A binder at this site must cover exposed aromatic and aliphatic side chains while satisfying the charged and hydroxyl groups among them. The target is a DUF255 domain-containing protein from Mucilaginibacter, and the binder is a 68-residue minibinder. All structures and binding effects here are computed, not measured.

Target sequence: MKKLVLLICLSSLGLITGAKPDPVRFGNGINFTATTLAQSIRMAKEQKKLIFIDIYATWCAPCTMLKLRTFSSKKAGEFFNANFISLSLNGEEGEGLQLVRAYKLTAYPTMLILDSTGKPVIVTMGYMDAKTLIQFGKAGIEKSGQ

Starting binder, the initial lead: DLPPLTRENAEAFVATFREARARGRGVVNEDFDLPSLAAIYEVFGDKDEPQAFYSDDQLREVRAYLAQ

Predicted complex (target, then binder):
Amino acid sequence: MKKLVLLICLSSLGLITGAKPDPVRFGNGINFTATTLAQSIRMAKEQKKLIFIDIYATWCAPCTMLKLRTFSSKKAGEFFNANFISLSLNGEEGEGLQLVRAYKLTAYPTMLILDSTGKPVIVTMGYMDAKTLIQFGKAGIEKSGQ
Amino acid sequence: DLPPLTRENAEAFVATFREARARGRGVVNEDFDLPSLAAIYEVFGDKDEPQAFYSDDQLREVRAYLAQ
């Protein structure tokens, strides 16, 4: 009944905070180069790209799977890095929560494409494999008028 | 037709599962194939934690898979 508390404590003690691995470049996947919405808008205008936003929750298993399998895909990376400024936001805090409220999002993960002014173009929800995610990105480009 | 989870990916998923449990949320595992369930099981180890994620039938199936 209380064994989960002990396991959590073990997990805390097992991690050494003074050293962290380099960010794992999955080598070939999507690069989430922006950290704020404002930065993503500036970069999108400068590079003449759209904005791709992943809105997740830290407890969302499909969100974790999306990151581990779909965003790490070479084909998804090649396509998204060429056409989008990519941003990943926790939907329970900060700008992610502001987007959840502003767009009345109802599920995680939610993936959004914005134009370079920050206006929404297309939205989808739920786990997607790399092929389907690329199709979503192509639909966003088409709807935006490029 | 997804490849089985690597050790590192299974560890990331277990961290997600632990966060969900701490917030009183359920975690569904129907999207995982048997090799991926086995990779996740090995990260949990032999503690009571797998019982919170797997059914009794899944535990038997995963343990049989790992014993081959």

The first variant is P4->R/R23->E/E49->Q. Binder P4 grazes target R69, R23 lies against target W59 and salt-bridges target E92, and E49 has no steady contact. Against the target, it is predicted to perform worse than the current lead and has no reliable pose. Both R4 and E23 could face like charges, so repulsion is plausible.

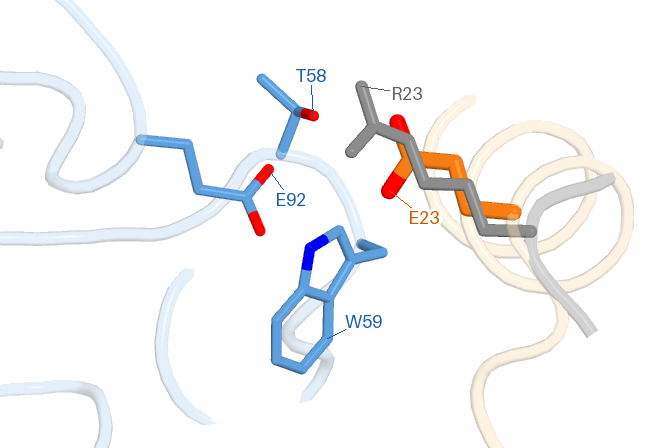
R23->E overlaid near target T58, W59 and E92, with the old side chain gray, the new one orange and target residues blue. These views use one predicted model apiece and draw its polar contacts as dashes; the text goes by what most predictions agree on, which may be fewer bonds.

F13->L/E19->V alters the binder's first helix, where F13 touches target A61 and E19 meets target T58 and W59. The binder bearing this pair performs like the current lead in the prediction and is not retained. L13 contacts target T64 and M65, while V19 keeps the partners of E19, suggesting that nonpolar contact can suffice at both positions.

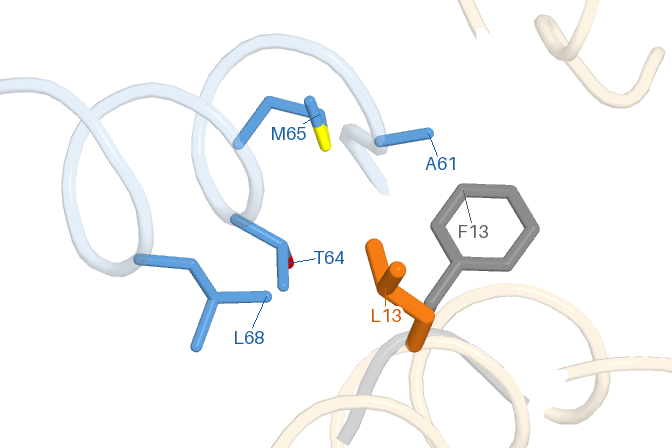
F13->L with target A61, T64, M65 and L68.

P3->A/R25->N replaces a proline whose backbone hydrogen-bonds to target R69 and an arginine resting on target W59. With these substitutions, predicted affinity falls and placement becomes uncertain. Alanine may loosen the N-terminal loop, and asparagine may be too short to cover the indole.

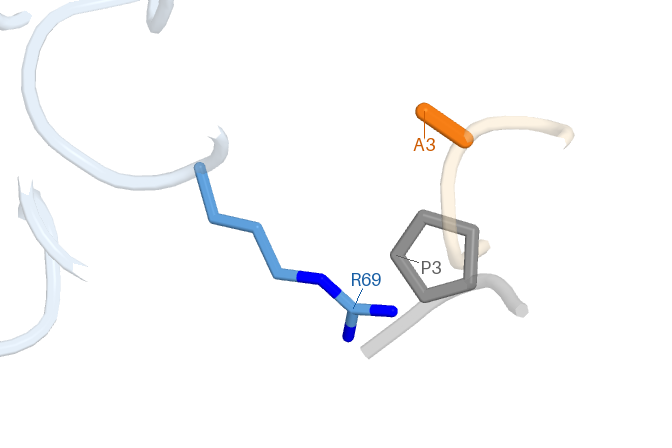
P3->A overlaid near target R69.

In E19->Y/S36->Y/E49->V, binder E19 borders target T58 and W59, S36 hydrogen-bonds to target R69, and E49 lacks a steady partner. Predicted affinity worsens. No dependable complex emerges, perhaps because tyrosine crowds the space that serine occupied.

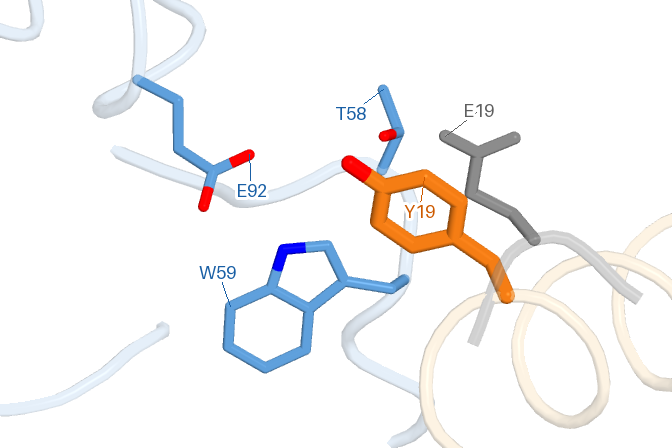
E19->Y overlaid near target T58, W59 and E92.

L5->E/F13->H/E49->K changes binder L5, against target R69, F13, against target A61, and the unengaged E49. This variant is predicted to perform worse than the current lead, with its position unresolved. Making two hydrophobic contact residues polar is a likely cause.

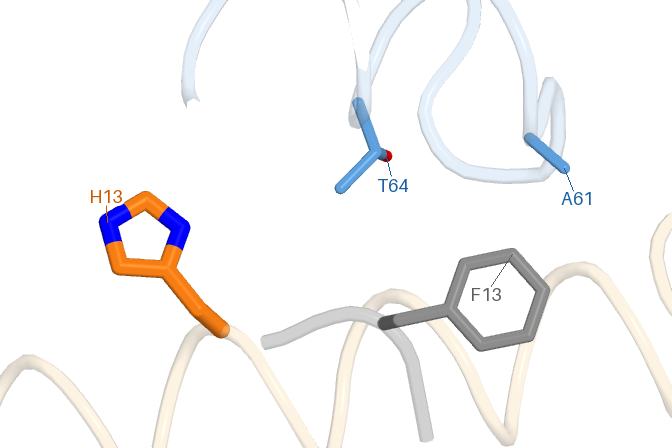
F13->H overlaid near target A61 and T64.

L2->Q/F32->Y modifies two binder loop residues, L2 against target R69 and F32 against target M65. The binder bearing them far outperforms the current lead in the model and replaces it. Q2 hydrogen-bonds to target T70 and the backbones of R69 and A130, and also touches D129. Y32 keeps target M65 and adds Y127. An amide can donate and accept hydrogen bonds that a leucine side chain cannot, though either substitution may contribute.

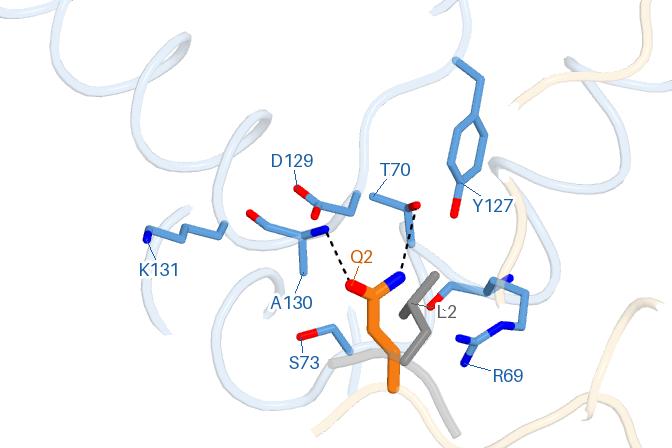
L2->Q overlaid near target R69, T70, D129 and A130.

F13->M/A20->V acts on binder F13, now against target A61 and M65, and A20, which brushes target W59. Predicted affinity falls sharply, and the pose is no longer trustworthy. Methionine may fill the ring's space poorly, or branched valine may crowd the helix.

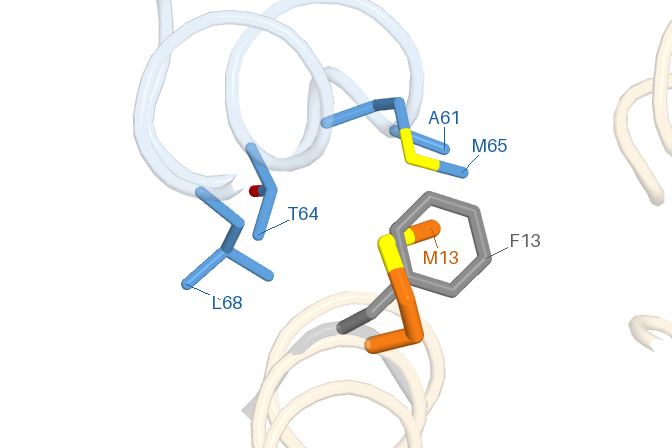
F13->M with target A61, T64, M65 and L68.

N9->E/Y32->F changes binder N9, beside target L68, and removes the hydroxyl from Y32, which spans target M65 and Y127. Predicted affinity is maintained, and the lead stands. E9 adds a salt bridge to target R69, while F32 loses Y127. The pose shifts: binder P4 gains a backbone hydrogen bond to R69, Q2 loses one, and D1 leaves target S73 and K75. These changes may cancel.

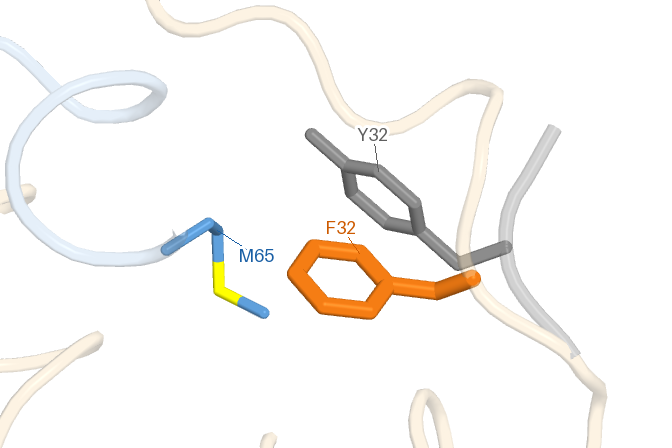
Y32->F overlaid near target M65.

A20->G/V28->P concerns binder A20, at the fringe of target W59, and V28, against target P62. This variant is predicted to perform better than the current lead and succeeds it. Both positions keep their partners and binder Q2 loses its bond to target T70, so contacts do not explain the gain. Proline may stiffen the loop in a useful shape.

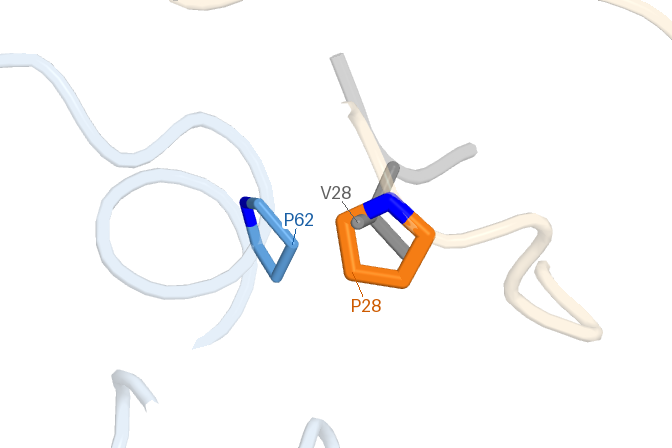
V28->P with target P62.

N9->Q/S36->V lengthens the binder amide beside target L68 and removes the hydroxyl bonded to target R69. The resulting binder is predicted to underperform the current lead by a wide margin. Q9 keeps L68, but binder L5 loses it, and V36 touches target M65 without bonding to R69. That missing hydrogen bond is a likely cost.

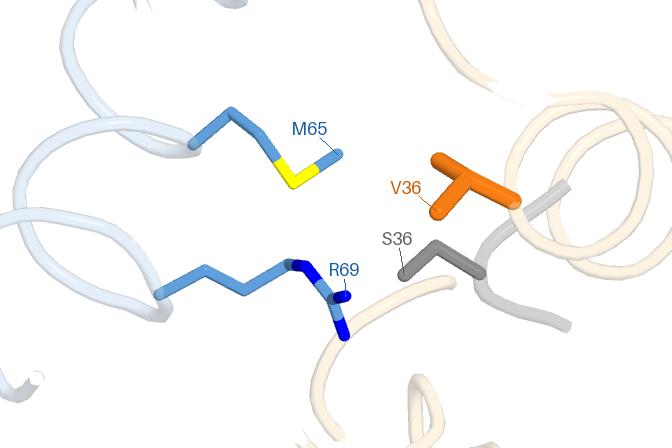
S36->V with target M65 and R69.

P4->A/N9->Q/E19->I alters binder residues that respectively skim target R69, meet L68 and lie along W59. With these in place, modelled affinity falls. All keep their partners, leaving the decline unexplained by contacts, although losing proline could loosen the N-terminal loop.

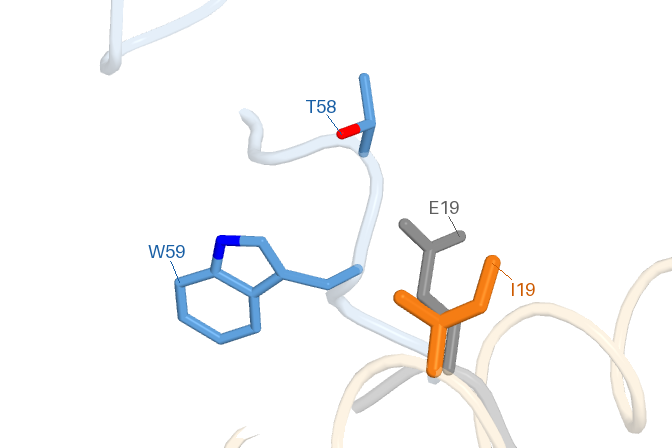
E19->I with target T58 and W59.

E19->D/D33->E shortens the binder acid against target W59 and lengthens the one salt-bridged to target R69. Predicted affinity worsens greatly, with no credible binding mode. Charge is conserved, so reach or aspartate's weaker helix preference probably matters.

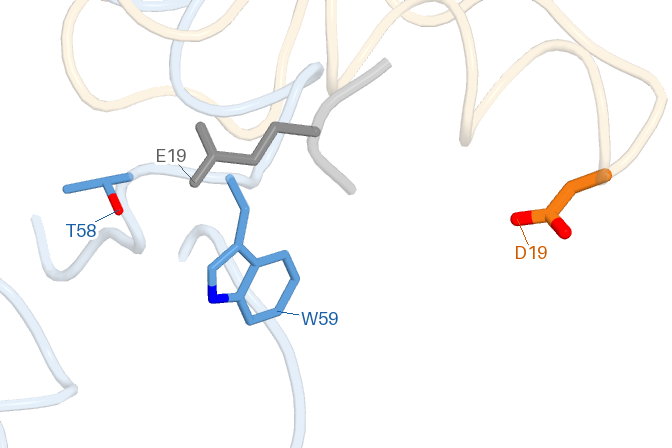
E19->D overlaid near target T58 and W59.

L5->Q/S36->E replaces binder L5, nestled among target M65, L68 and R69, and S36, hydrogen-bonded to R69. This variant is predicted to perform far worse than the current lead and cannot be placed reliably. Glutamine probably suits the nonpolar patch poorly, and glutamate may be too long here despite complementing arginine's charge.

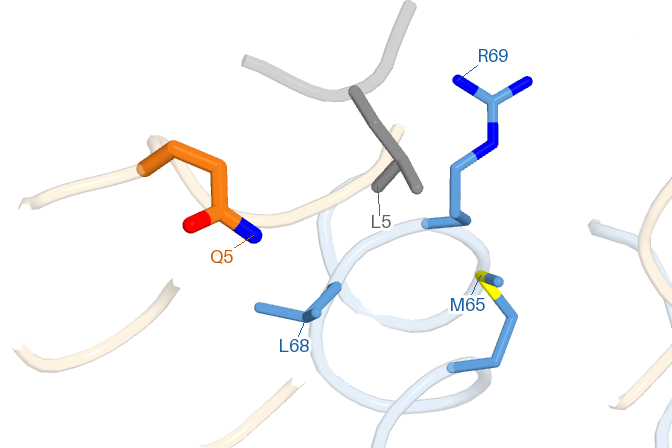
L5->Q overlaid near target M65, L68 and R69.

N9->Q/D31->N/P50->R combines the binder position beside target L68 with two lacking steady contacts. The binder bearing them outperforms the current lead in the prediction and is carried forward. Q9 keeps L68, N31 grazes target Y127, R50 remains unengaged, and binder S36 gains contact with target M65. These small changes do not identify a cause, but they suggest that Q9 is tolerated and that its companions drove the earlier declines.

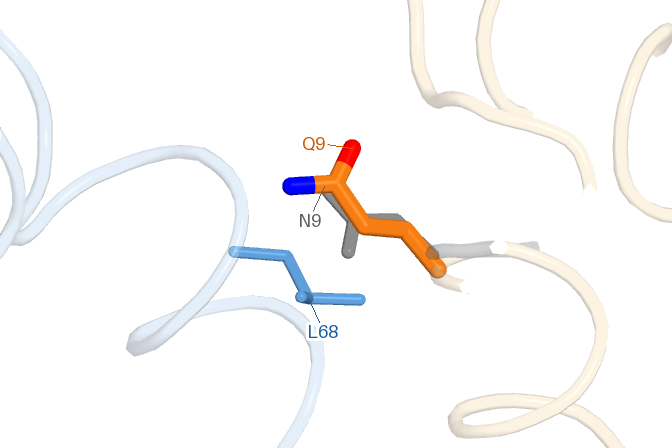
N9->Q with target L68.

A12->L/S36->V/K47->E changes binder A12, just reaching target T64, S36, touching target M65 and bonded to R69, and K47, without a steady contact. Predicted affinity falls. L12 settles against T64 as binder F13 loses it, and V36 touches M65 and R69 without the hydrogen bond. A new bond from binder E30 to the target Y127 backbone apparently fails to compensate.

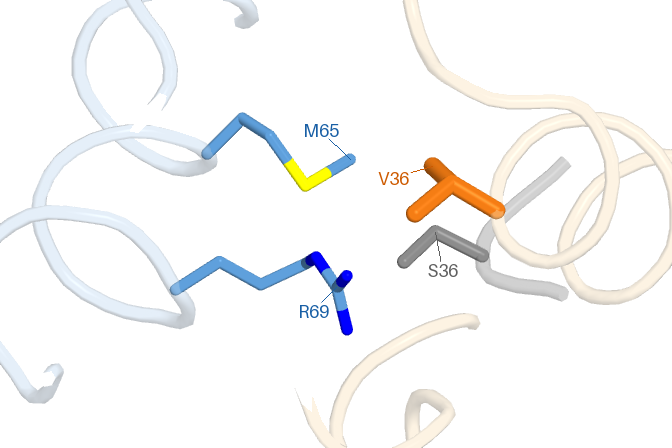
S36->V with target M65 and R69.

A12->L/S36->V repeats the substitutions near target T64, M65 and R69 while retaining binder K47. Predicted affinity worsens relative to the current lead. L12 and V36 make the same contacts as before, so the decline does not require K47->E. Every V36 variant so far loses the hydrogen bond to R69, implicating the serine hydroxyl without isolating it.

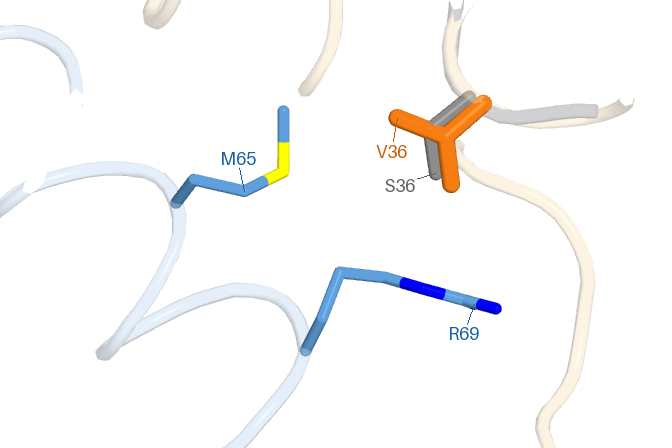
S36->V beside target M65 and R69.

D1->T/E19->P/Y32->W alters binder D1, loosely near target S73, K74 and K75, E19, against target W59, and Y32, against target M65 and Y127. This variant is predicted to perform far worse than the current lead and yields no convincing pose. Proline probably disrupts the first helix, and tryptophan may be too bulky.

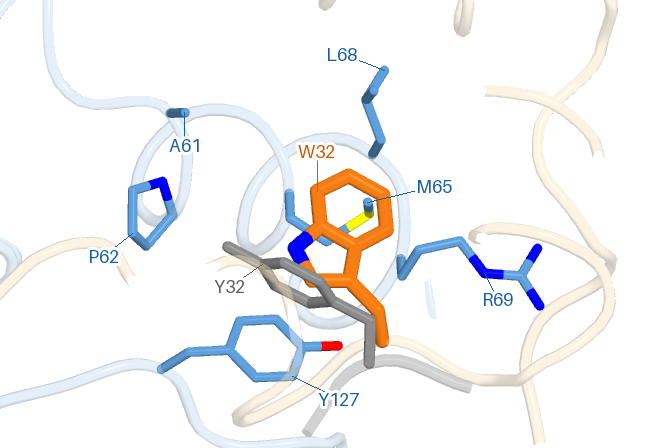
Y32->W overlaid near target P62, M65 and Y127.

The best design overall carries L2->Q/N9->Q/A20->G/V28->P/D31->N/F32->Y/P50->R. It has a confidently modelled interface and is predicted to bind far better than the starting binder.

Final sequence: DQPPLTREQAEAFVATFREGRARGRGVPNENYDLPSLAAIYEVFGDKDERQAFYSDDQLREVRAYLAQ

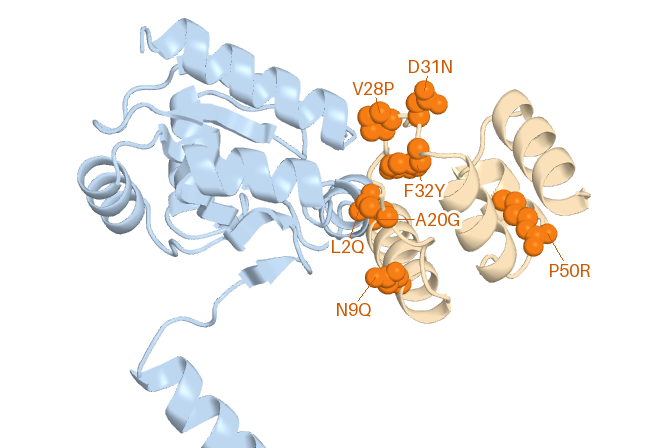
The final complex, with the target pale blue, the binder pale orange and side chains that differ from the start as orange spheres.

The predictions favor a binder that surrounds target R69 with polar partners: the Q2 side chain, the P3 backbone, a D33 salt bridge and the small hydroxyl of S36. Beside these, they favor hydrophobic cover of target A61, T64, M65 and L68, supplied by binder L5 and F13, with leucine tolerated at 13. Binder Q9 also meets L68, and T16 hydrogen-bonds to T64. Tyrosine at binder position 32 spans target M65 and Y127, although phenylalanine holds level alongside E9. Binder E30 lies against target P62 and Y127, while the long side chains of E19, R23 and R25 cover target W59.

Because substitutions always came in groups, the cautions are inferences. The predictions disfavor replacing binder S36, making L5 polar, removing the prolines at 3 and 4, reversing the charge at 23, placing aspartate or proline at 19, and enlarging the side chains at 32 or 33.